The chemical problem on the bacterial endoribonuclease YoeB was how to cover a patch of leucines, valines and tyrosines while also satisfying the acidic and basic side chains around it. Burying nonpolar surface usually helps, but stripping water from a charged group is costly unless it finds a partner.

The target sequence was: MRLVFEDQGWEDYTSWLKNDRKMLARINRLIEDVKRDPFTGIGKPEPLKYHLPGVWSRRIDDEHRLVYLVTDKEVVILAARYHY

The starting binder, a 126-residue nanobody, was: EVQLVESGGGVVQPGGSLRLSCAASGFTFSKSAMYWYRQAAGIERELIASINRAGSTSYVKSVKGRFTISRDNSENTMYLQMNSLRAEDTGLYYCAKLGRRKGPGPGPGVRFYFYWGQGTLVTVSS

The two are predicted to dock like this:
Amino acid sequence: MRLVFEDQGWEDYTSWLKNDRKMLARINRLIEDVKRDPFTGIGKPEPLKYHLPGVWSRRIDDEHRLVYLVTDKEVVILAARYHY
Amino acid sequence: EVQLVESGGGVVQPGGSLRLSCAASGFTFSKSAMYWYRQAAGIERELIASINRAGSTSYVKSVKGRFTISRDNSENTMYLQMNSLRAEDTGLYYCAKLGRRKGPGPGPGVRFYFYWGQGTLVTVSS
Repeated sequence: MRLVFEDQGWEDYTSWLKNDRKMLARINRLIEDVKRDPFTGIGKPEPLKYHLPGVWSRRIDDEHRLVYLVTDKEVVILAARYHY
Repeated sequence: EVQLVESGGGVVQPGGSLRLSCAASGFTFSKSAMYWYRQAAGIERELIASINRAGSTSYVKSVKGRFTISRDNSENTMYLQMNSLRAEDTGLYYCAKLGRRKGPGPGPGVRFYFYWGQGTLVTVSS
């Protein structure tokens, strides 16, 4: 599946480069696992159901979530910072 | 402020075609990804097609090859061309835009939600 960043997702992702490379490494592991299987794996994947159909969340840590939309060809990263 | 208005739904025979439109206002259309969802009776809304700001498109398997999403940034309008329609395509069709705002708590979090139109009904029957 192709990996696509929406503007907020890209801003979040790159924000970790300056200040927290360990966090970026965690996010990279999550993204690779999402590409393997968007619906099961590390980070306790959960659908965001009624308000955001097709959108999923995985835990980066207690404060931060990876939020992504899944299509037949793409995983679209919507956010990679803060709690949804 | 954000408004999405779908049109073009109707009754059509199996194998027929329809073209849906989504007129958008209240945001910078050219900078936003846009989505089509549909909802059959008794089923949750499902994503069927997306188009990003660069015009790259994506589809679910059940409509790929039959439906074409497109956009006209000069008219702030997204389209869904539906060909080879089947009975299972019957439902309400919604256009959608992803929105963000600060979450309700004191933290710095961002809450995502879709803006939806009212939906346009497509009925495929003989």

All structures and binding outcomes here were computed, and none was measured. Numbering is sequential along each chain and follows no antibody scheme. Each mutant was made from the best design so far, called the parent.

Computationally, the binder carrying Y35L bound comparably to the parent. In CDR1, the tyrosine had rested against target L69, whereas the leucine met target L52. Binder A33, Y37 and F112 gained contacts while P108 and F114 lost some, so the changes may have cancelled out. The mutation was not kept.

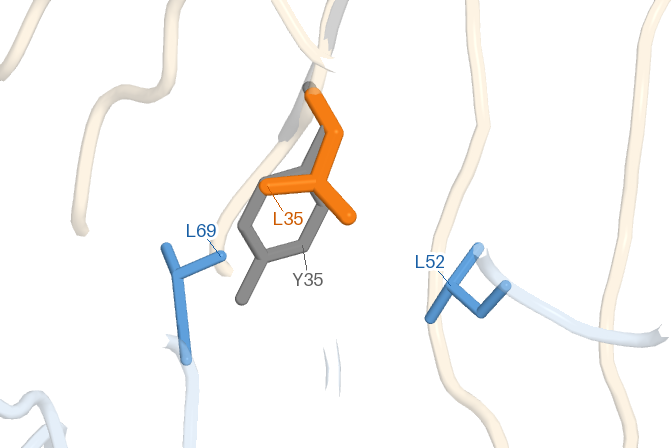
Y35L is shown near target L52 and L69, with the old binder laid onto the new pose, the old side chain gray, the new one orange and target residues blue. Throughout, dashed lines are the polar contacts of just the one model drawn; only those that persist from model to model count as bonds in the text.

The binder with G109D+R111M was predicted to match the parent. These CDR3 residues had only grazed the target's C-terminal Y82, H83 and Y84. Afterward the aspartate brushed target H83 and the methionine had no lasting contact, suggesting that neither charge mattered much in this pose. The parent stayed.

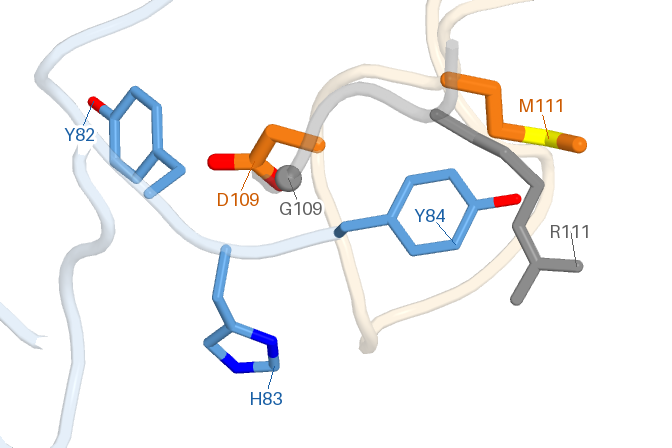
G109D+R111M is shown with target Y82, H83 and Y84.

For V110P+F114Y, the computed verdict was an equivalent binder, and the pair was set aside. Within CDR3, the proline settled against target Y82, which the valine had only skimmed. The tyrosine kept the phenylalanine's contact with target L52 but lost target P53, and binder E44 reached target K49. Opposing effects could have been hidden in this pair.

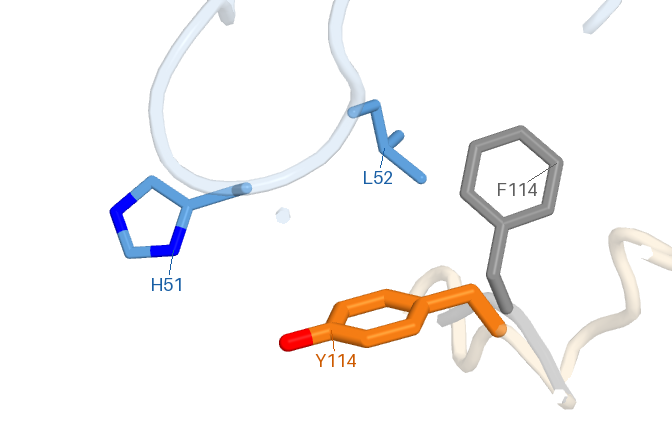
F114Y is shown near target H51 and L52, with the old binder laid onto the new pose.

Compared with the parent, K31R came out flat for predicted binding and was dropped. Neither lysine nor arginine held a steady target contact from this CDR1 position. Binder V110 and F112 picked up contacts with target Q8, to no evident benefit.

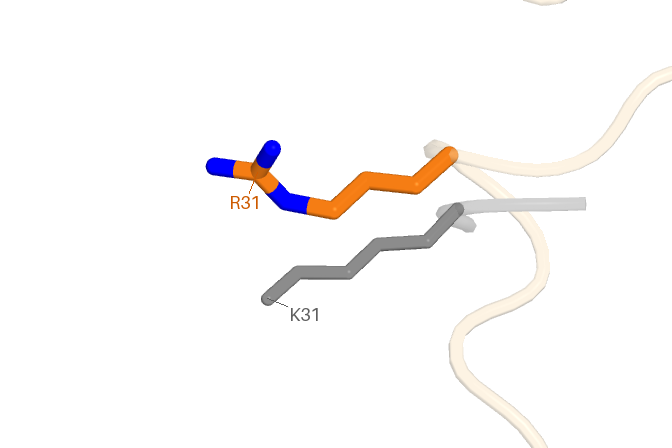
K31R is shown with no target residue close enough to draw.

The F112Y mutant was classed as neutral for predicted affinity. This CDR3 phenylalanine had lain against target L52, L78, A79 and Y84. Tyrosine retained the A79 and Y84 contacts and made a backbone hydrogen bond to target H51, perhaps offsetting the lost packing. Binder S58 switched its hydrogen bond from target T71 to E74. The parent was unchanged.

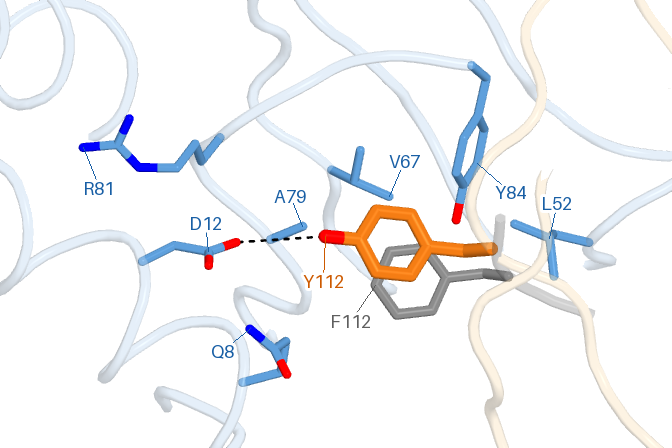
F112Y is shown among target residues including L52, V67, A79 and Y84.

Introduced into the parent, Y59L produced no net change in modelled binding and was not retained. The CDR2 tyrosine's backbone hydrogen bond to target D72 gave way to a glancing contact, so that bond appeared dispensable.

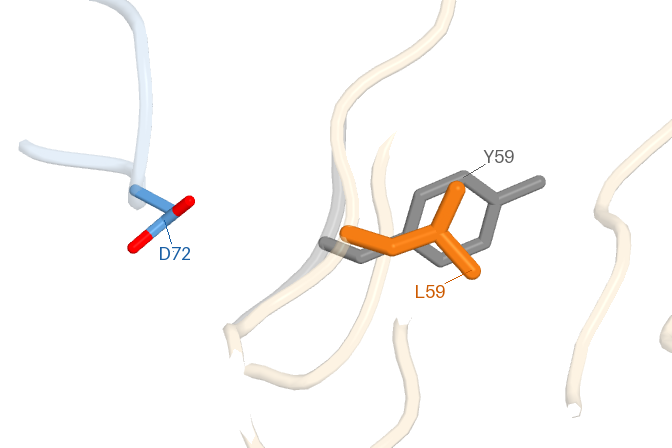
Y59L is shown beside target D72.

In the calculations, the binder carrying P108H bound about as well as the parent. The CDR3 proline had leaned on target Y82, which the histidine hardly reached. That contact probably contributed little, and the starting sequence remained the parent.

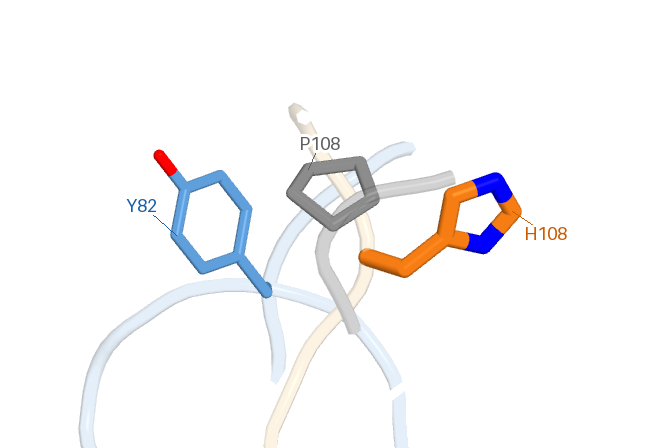
P108H is shown beside target Y82.

The binder with Y35L+R53S was predicted to outbind the parent, and it became the new parent. In CDR2, the arginine's salt bridge to target D7 was replaced by backbone and side-chain hydrogen bonds from serine to target E6. Binder L35 only skimmed target V55 and L69. The pose shifted, bringing binder A33, Y37 and L47 against target E6, L52 and G54, respectively, while binder S58, P108 and F114 gave up contacts. Since Y35L alone had been neutral, R53S seemed necessary for the gain, perhaps because a small residue let the binder reseat. Whether serine needed the leucine was not tested.

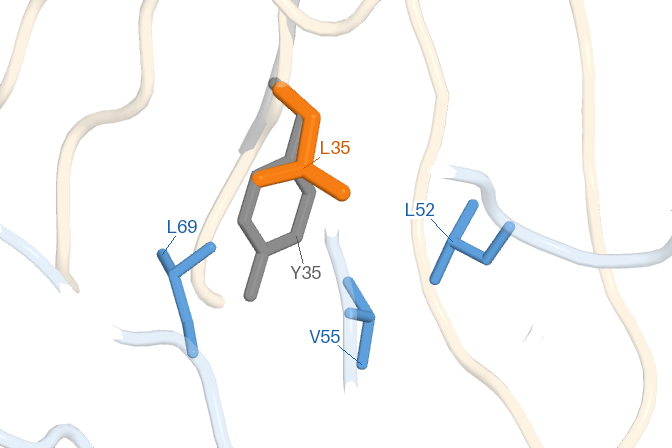
Y35L is shown near target L52, V55 and L69, with the old binder laid onto the new pose.

For F112Y on this new parent, the computed verdict was an impaired binder. In the shifted pose, phenylalanine nestled among target R65, V67, A79, Y82, H83 and Y84, and its backbone paired with that of H83. Tyrosine lost that pairing and the R65 contact, bonding instead to the backbone of target R81. The pocket now seemed to accommodate a hydroxyl only at a cost, so phenylalanine stayed.

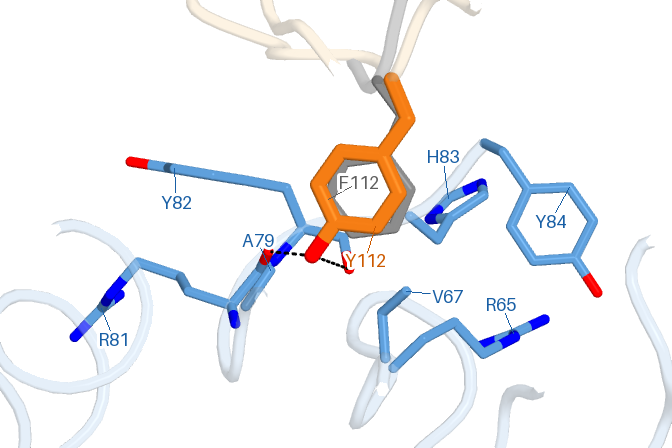
F112Y is shown among target residues including R65, R81 and H83.

Against the parent, F114R came out strongly negative for predicted binding and was discarded. The CDR3 phenylalanine had covered target L48, L52 and Y84. No reliable pose emerged for the mutant, so its contacts could not be read, but placing a charge on this largely nonpolar patch was a plausible cause.

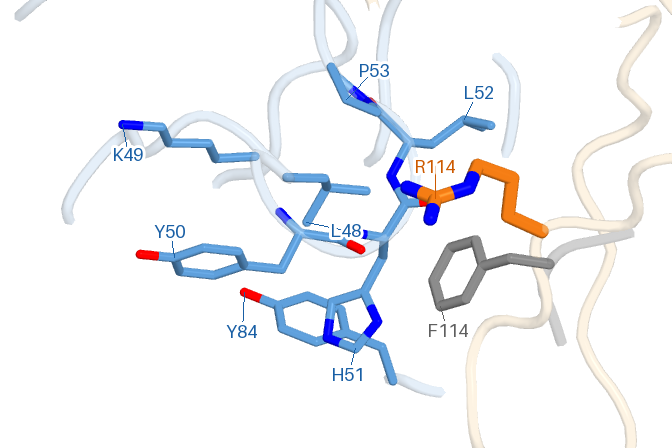
F114R is shown near target L48, L52 and Y84, with the mutant laid onto the parent's pose.

The L35I mutant was classed as reducing predicted affinity, and leucine stayed. Isoleucine sat more firmly against target L69, but binder L47 lost target G54 and binder F112 lost target R65. Branching close to the backbone may have disturbed the wider fit despite the closer local contact.

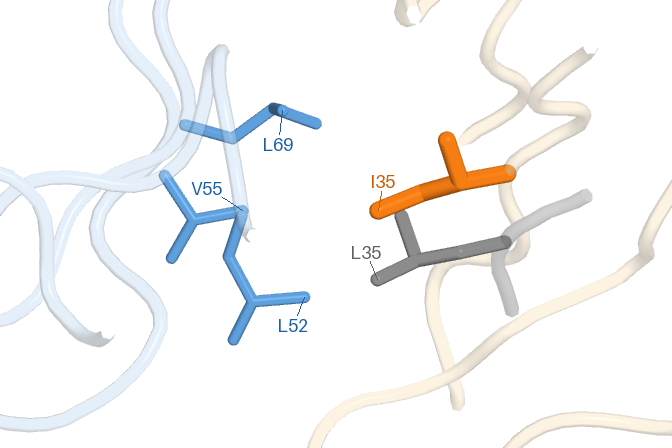
L35I is shown with target L52, V55 and L69.

Introduced into the parent, R100L produced a large loss in modelled binding and was rejected. The CDR3 arginine had formed a salt bridge with target D12, hydrogen-bonded to the backbone of target R81, and lain along target Q8 and Y82. Leucine kept only the Q8 contact, and binder L47, R111 and F112 also lost contacts. A hydrocarbon side chain apparently could not replace the charged, hydrogen-bonding tip.

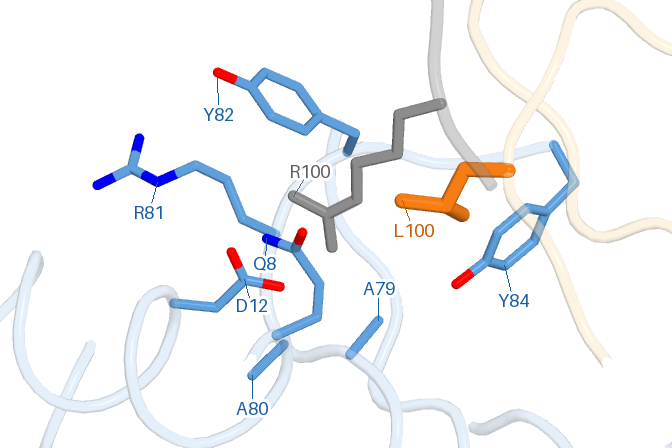
R100L is shown with target residues including Q8, D12, R81 and Y82.

Computationally, the binder carrying S53D bound far less favorably than the parent. Serine's hydrogen bonds to target E6 disappeared, and the new carboxylate sat close to target D7. Repulsion from this acidic stretch was the likely explanation, and a new hydrogen bond from binder S58 to target E74 did not compensate. Serine was retained.

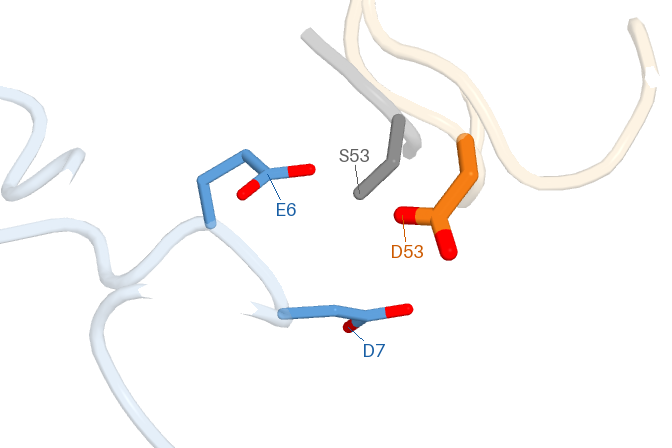
S53D is shown beside target E6 and D7.

The binder with V110P was predicted to outbind the parent and was carried forward. Both valine and proline rested on target Y82, so the contacts did not explain the gain. Proline restricts the backbone and may have steadied CDR3 in its bound shape. Its earlier neutral showing had come alongside F114Y and before the pose shifted.

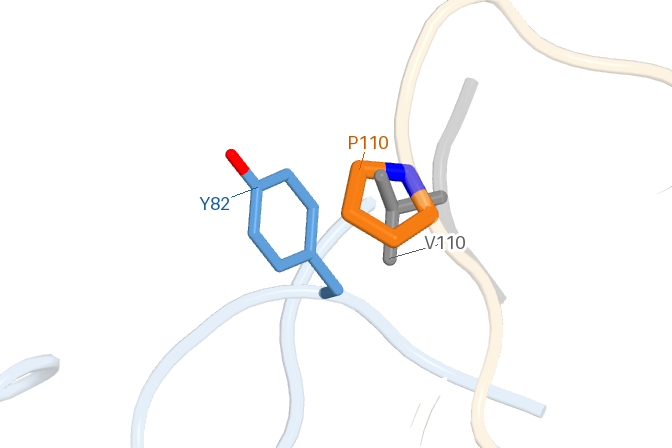
V110P is shown beside target Y82.

For F112Y on the parent carrying P110, the computed verdict was a severely impaired binder. Tyrosine again traded the target R65 contact and the backbone pairing with target H83 for a bond to the backbone of target R81. Binder R111 also lost its hydrogen bond to target H83. A stiffer loop may have been less able to absorb the hydroxyl, and phenylalanine stayed.

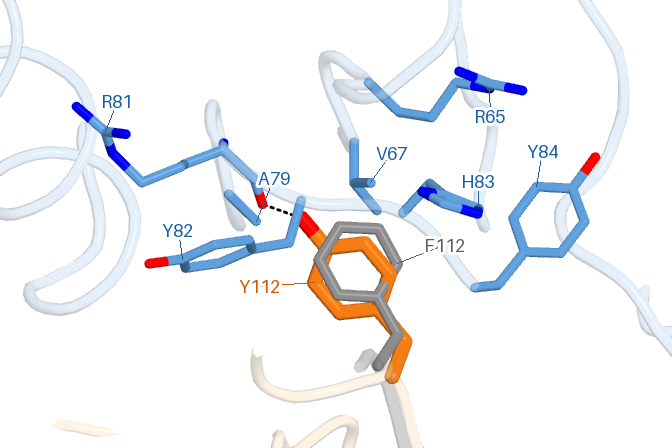
F112Y is shown with target residues including R65, R81, H83 and Y84.

Compared with the parent, S58G came out positive for predicted binding and was adopted. The CDR2 serine had pressed against target T71, which glycine hardly touched, but neighboring binder T57 gained a backbone hydrogen bond to target K73. Removing the side chain plausibly gave the backbone the room or flexibility to make that bond.

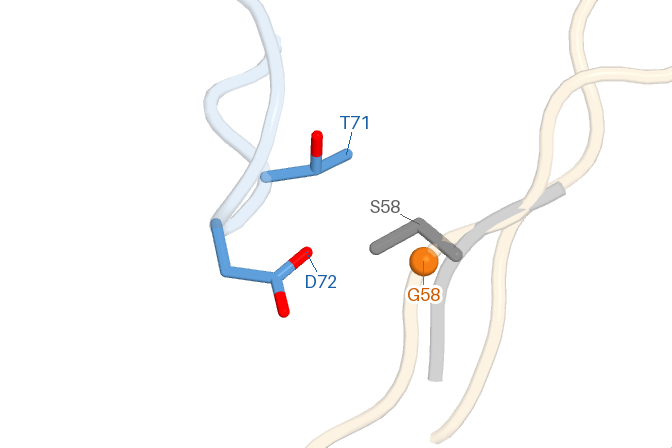
S58G is shown with target T71 and D72.

The S53Y+P110M mutant was classed as sharply reducing predicted affinity and was not kept. Tyrosine lay against target E6 without serine's hydrogen bonds, while methionine preserved proline's contact with target Y82. Lost bonding in CDR2, a looser CDR3 or both could have been responsible.

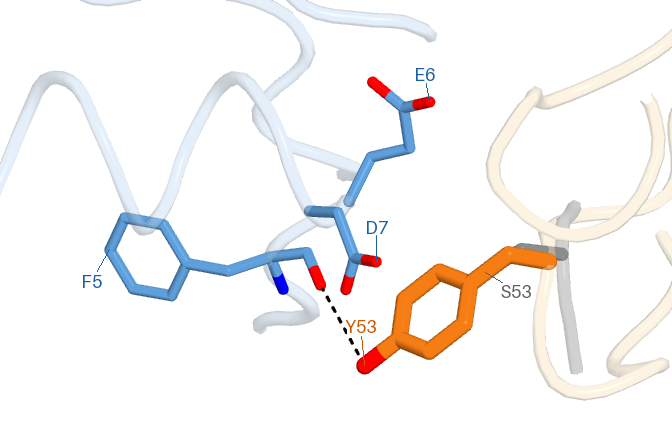
S53Y is shown with target F5, E6 and D7.

Introduced into the parent, K31A+S50L produced a large loss in modelled binding and was rejected. In CDR1, lysine had by now come to rest on target D7, which alanine scarcely reached. In CDR2, serine had only brushed target L69 and T71, whereas leucine pressed on target T71 and V76. Binder N52 lost its hydrogen bond to target E74, binder S53 its backbone bond to target E6, and binder L47 its contact with target G54. The leucine may have wedged CDR2 away, although neither mutation was tested alone.

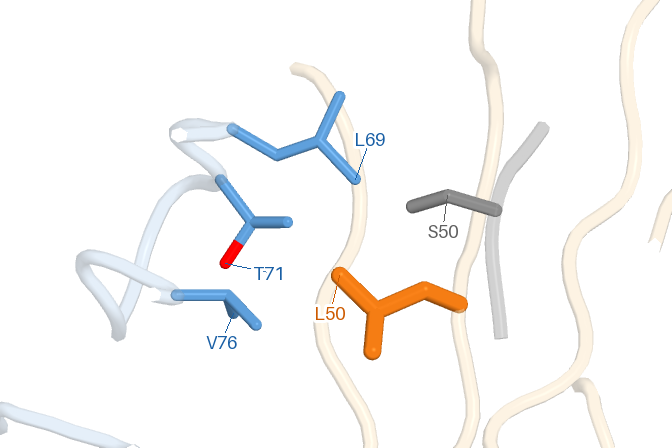
S50L is shown with target L69, T71 and V76.

The best design overall carried Y35L+R53S+S58G+V110P. It was predicted to bind far better than the starting nanobody, with a confidently modelled interface.

Its sequence was: EVQLVESGGGVVQPGGSLRLSCAASGFTFSKSAMLWYRQAAGIERELIASINSAGSTGYVKSVKGRFTISRDNSENTMYLQMNSLRAEDTGLYYCAKLGRRKGPGPGPGPRFYFYWGQGTLVTVSS

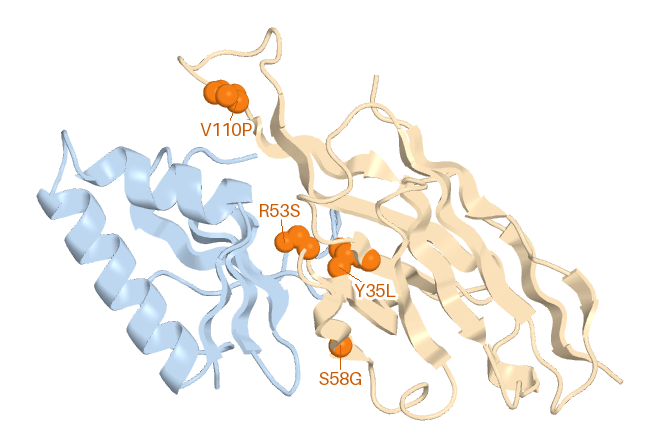
The whole final complex is shown with the target pale blue, the binder pale orange and the side chains that differ from the start as orange spheres.

Taken together, the predictions favored a nonpolar center held in place by polar contacts. In CDR3, that meant phenylalanine at 112 in the pocket by the target's C-terminus, an aromatic ring at 114 over target L52 and Y84, arginine at 100 to pair with target D12, and proline at 110 against target Y82. Binder L35, Y37, L98 and W116 completed the cover around target L52, although of these only position 35 was varied. In CDR2, the predictions favored small residues: serine at 53 to hydrogen-bond with target E6, and glycine at 58 beside the backbone bond to target K73.

Once the pose had shifted, the predictions disfavored a hydroxyl on the ring at binder position 112, arginine at 114, leucine at 100, isoleucine at 35 and an acid at 53 facing target E6 and D7. Bulky residues at binder positions 50 and 53 also looked worth avoiding, though that evidence came only from paired mutations.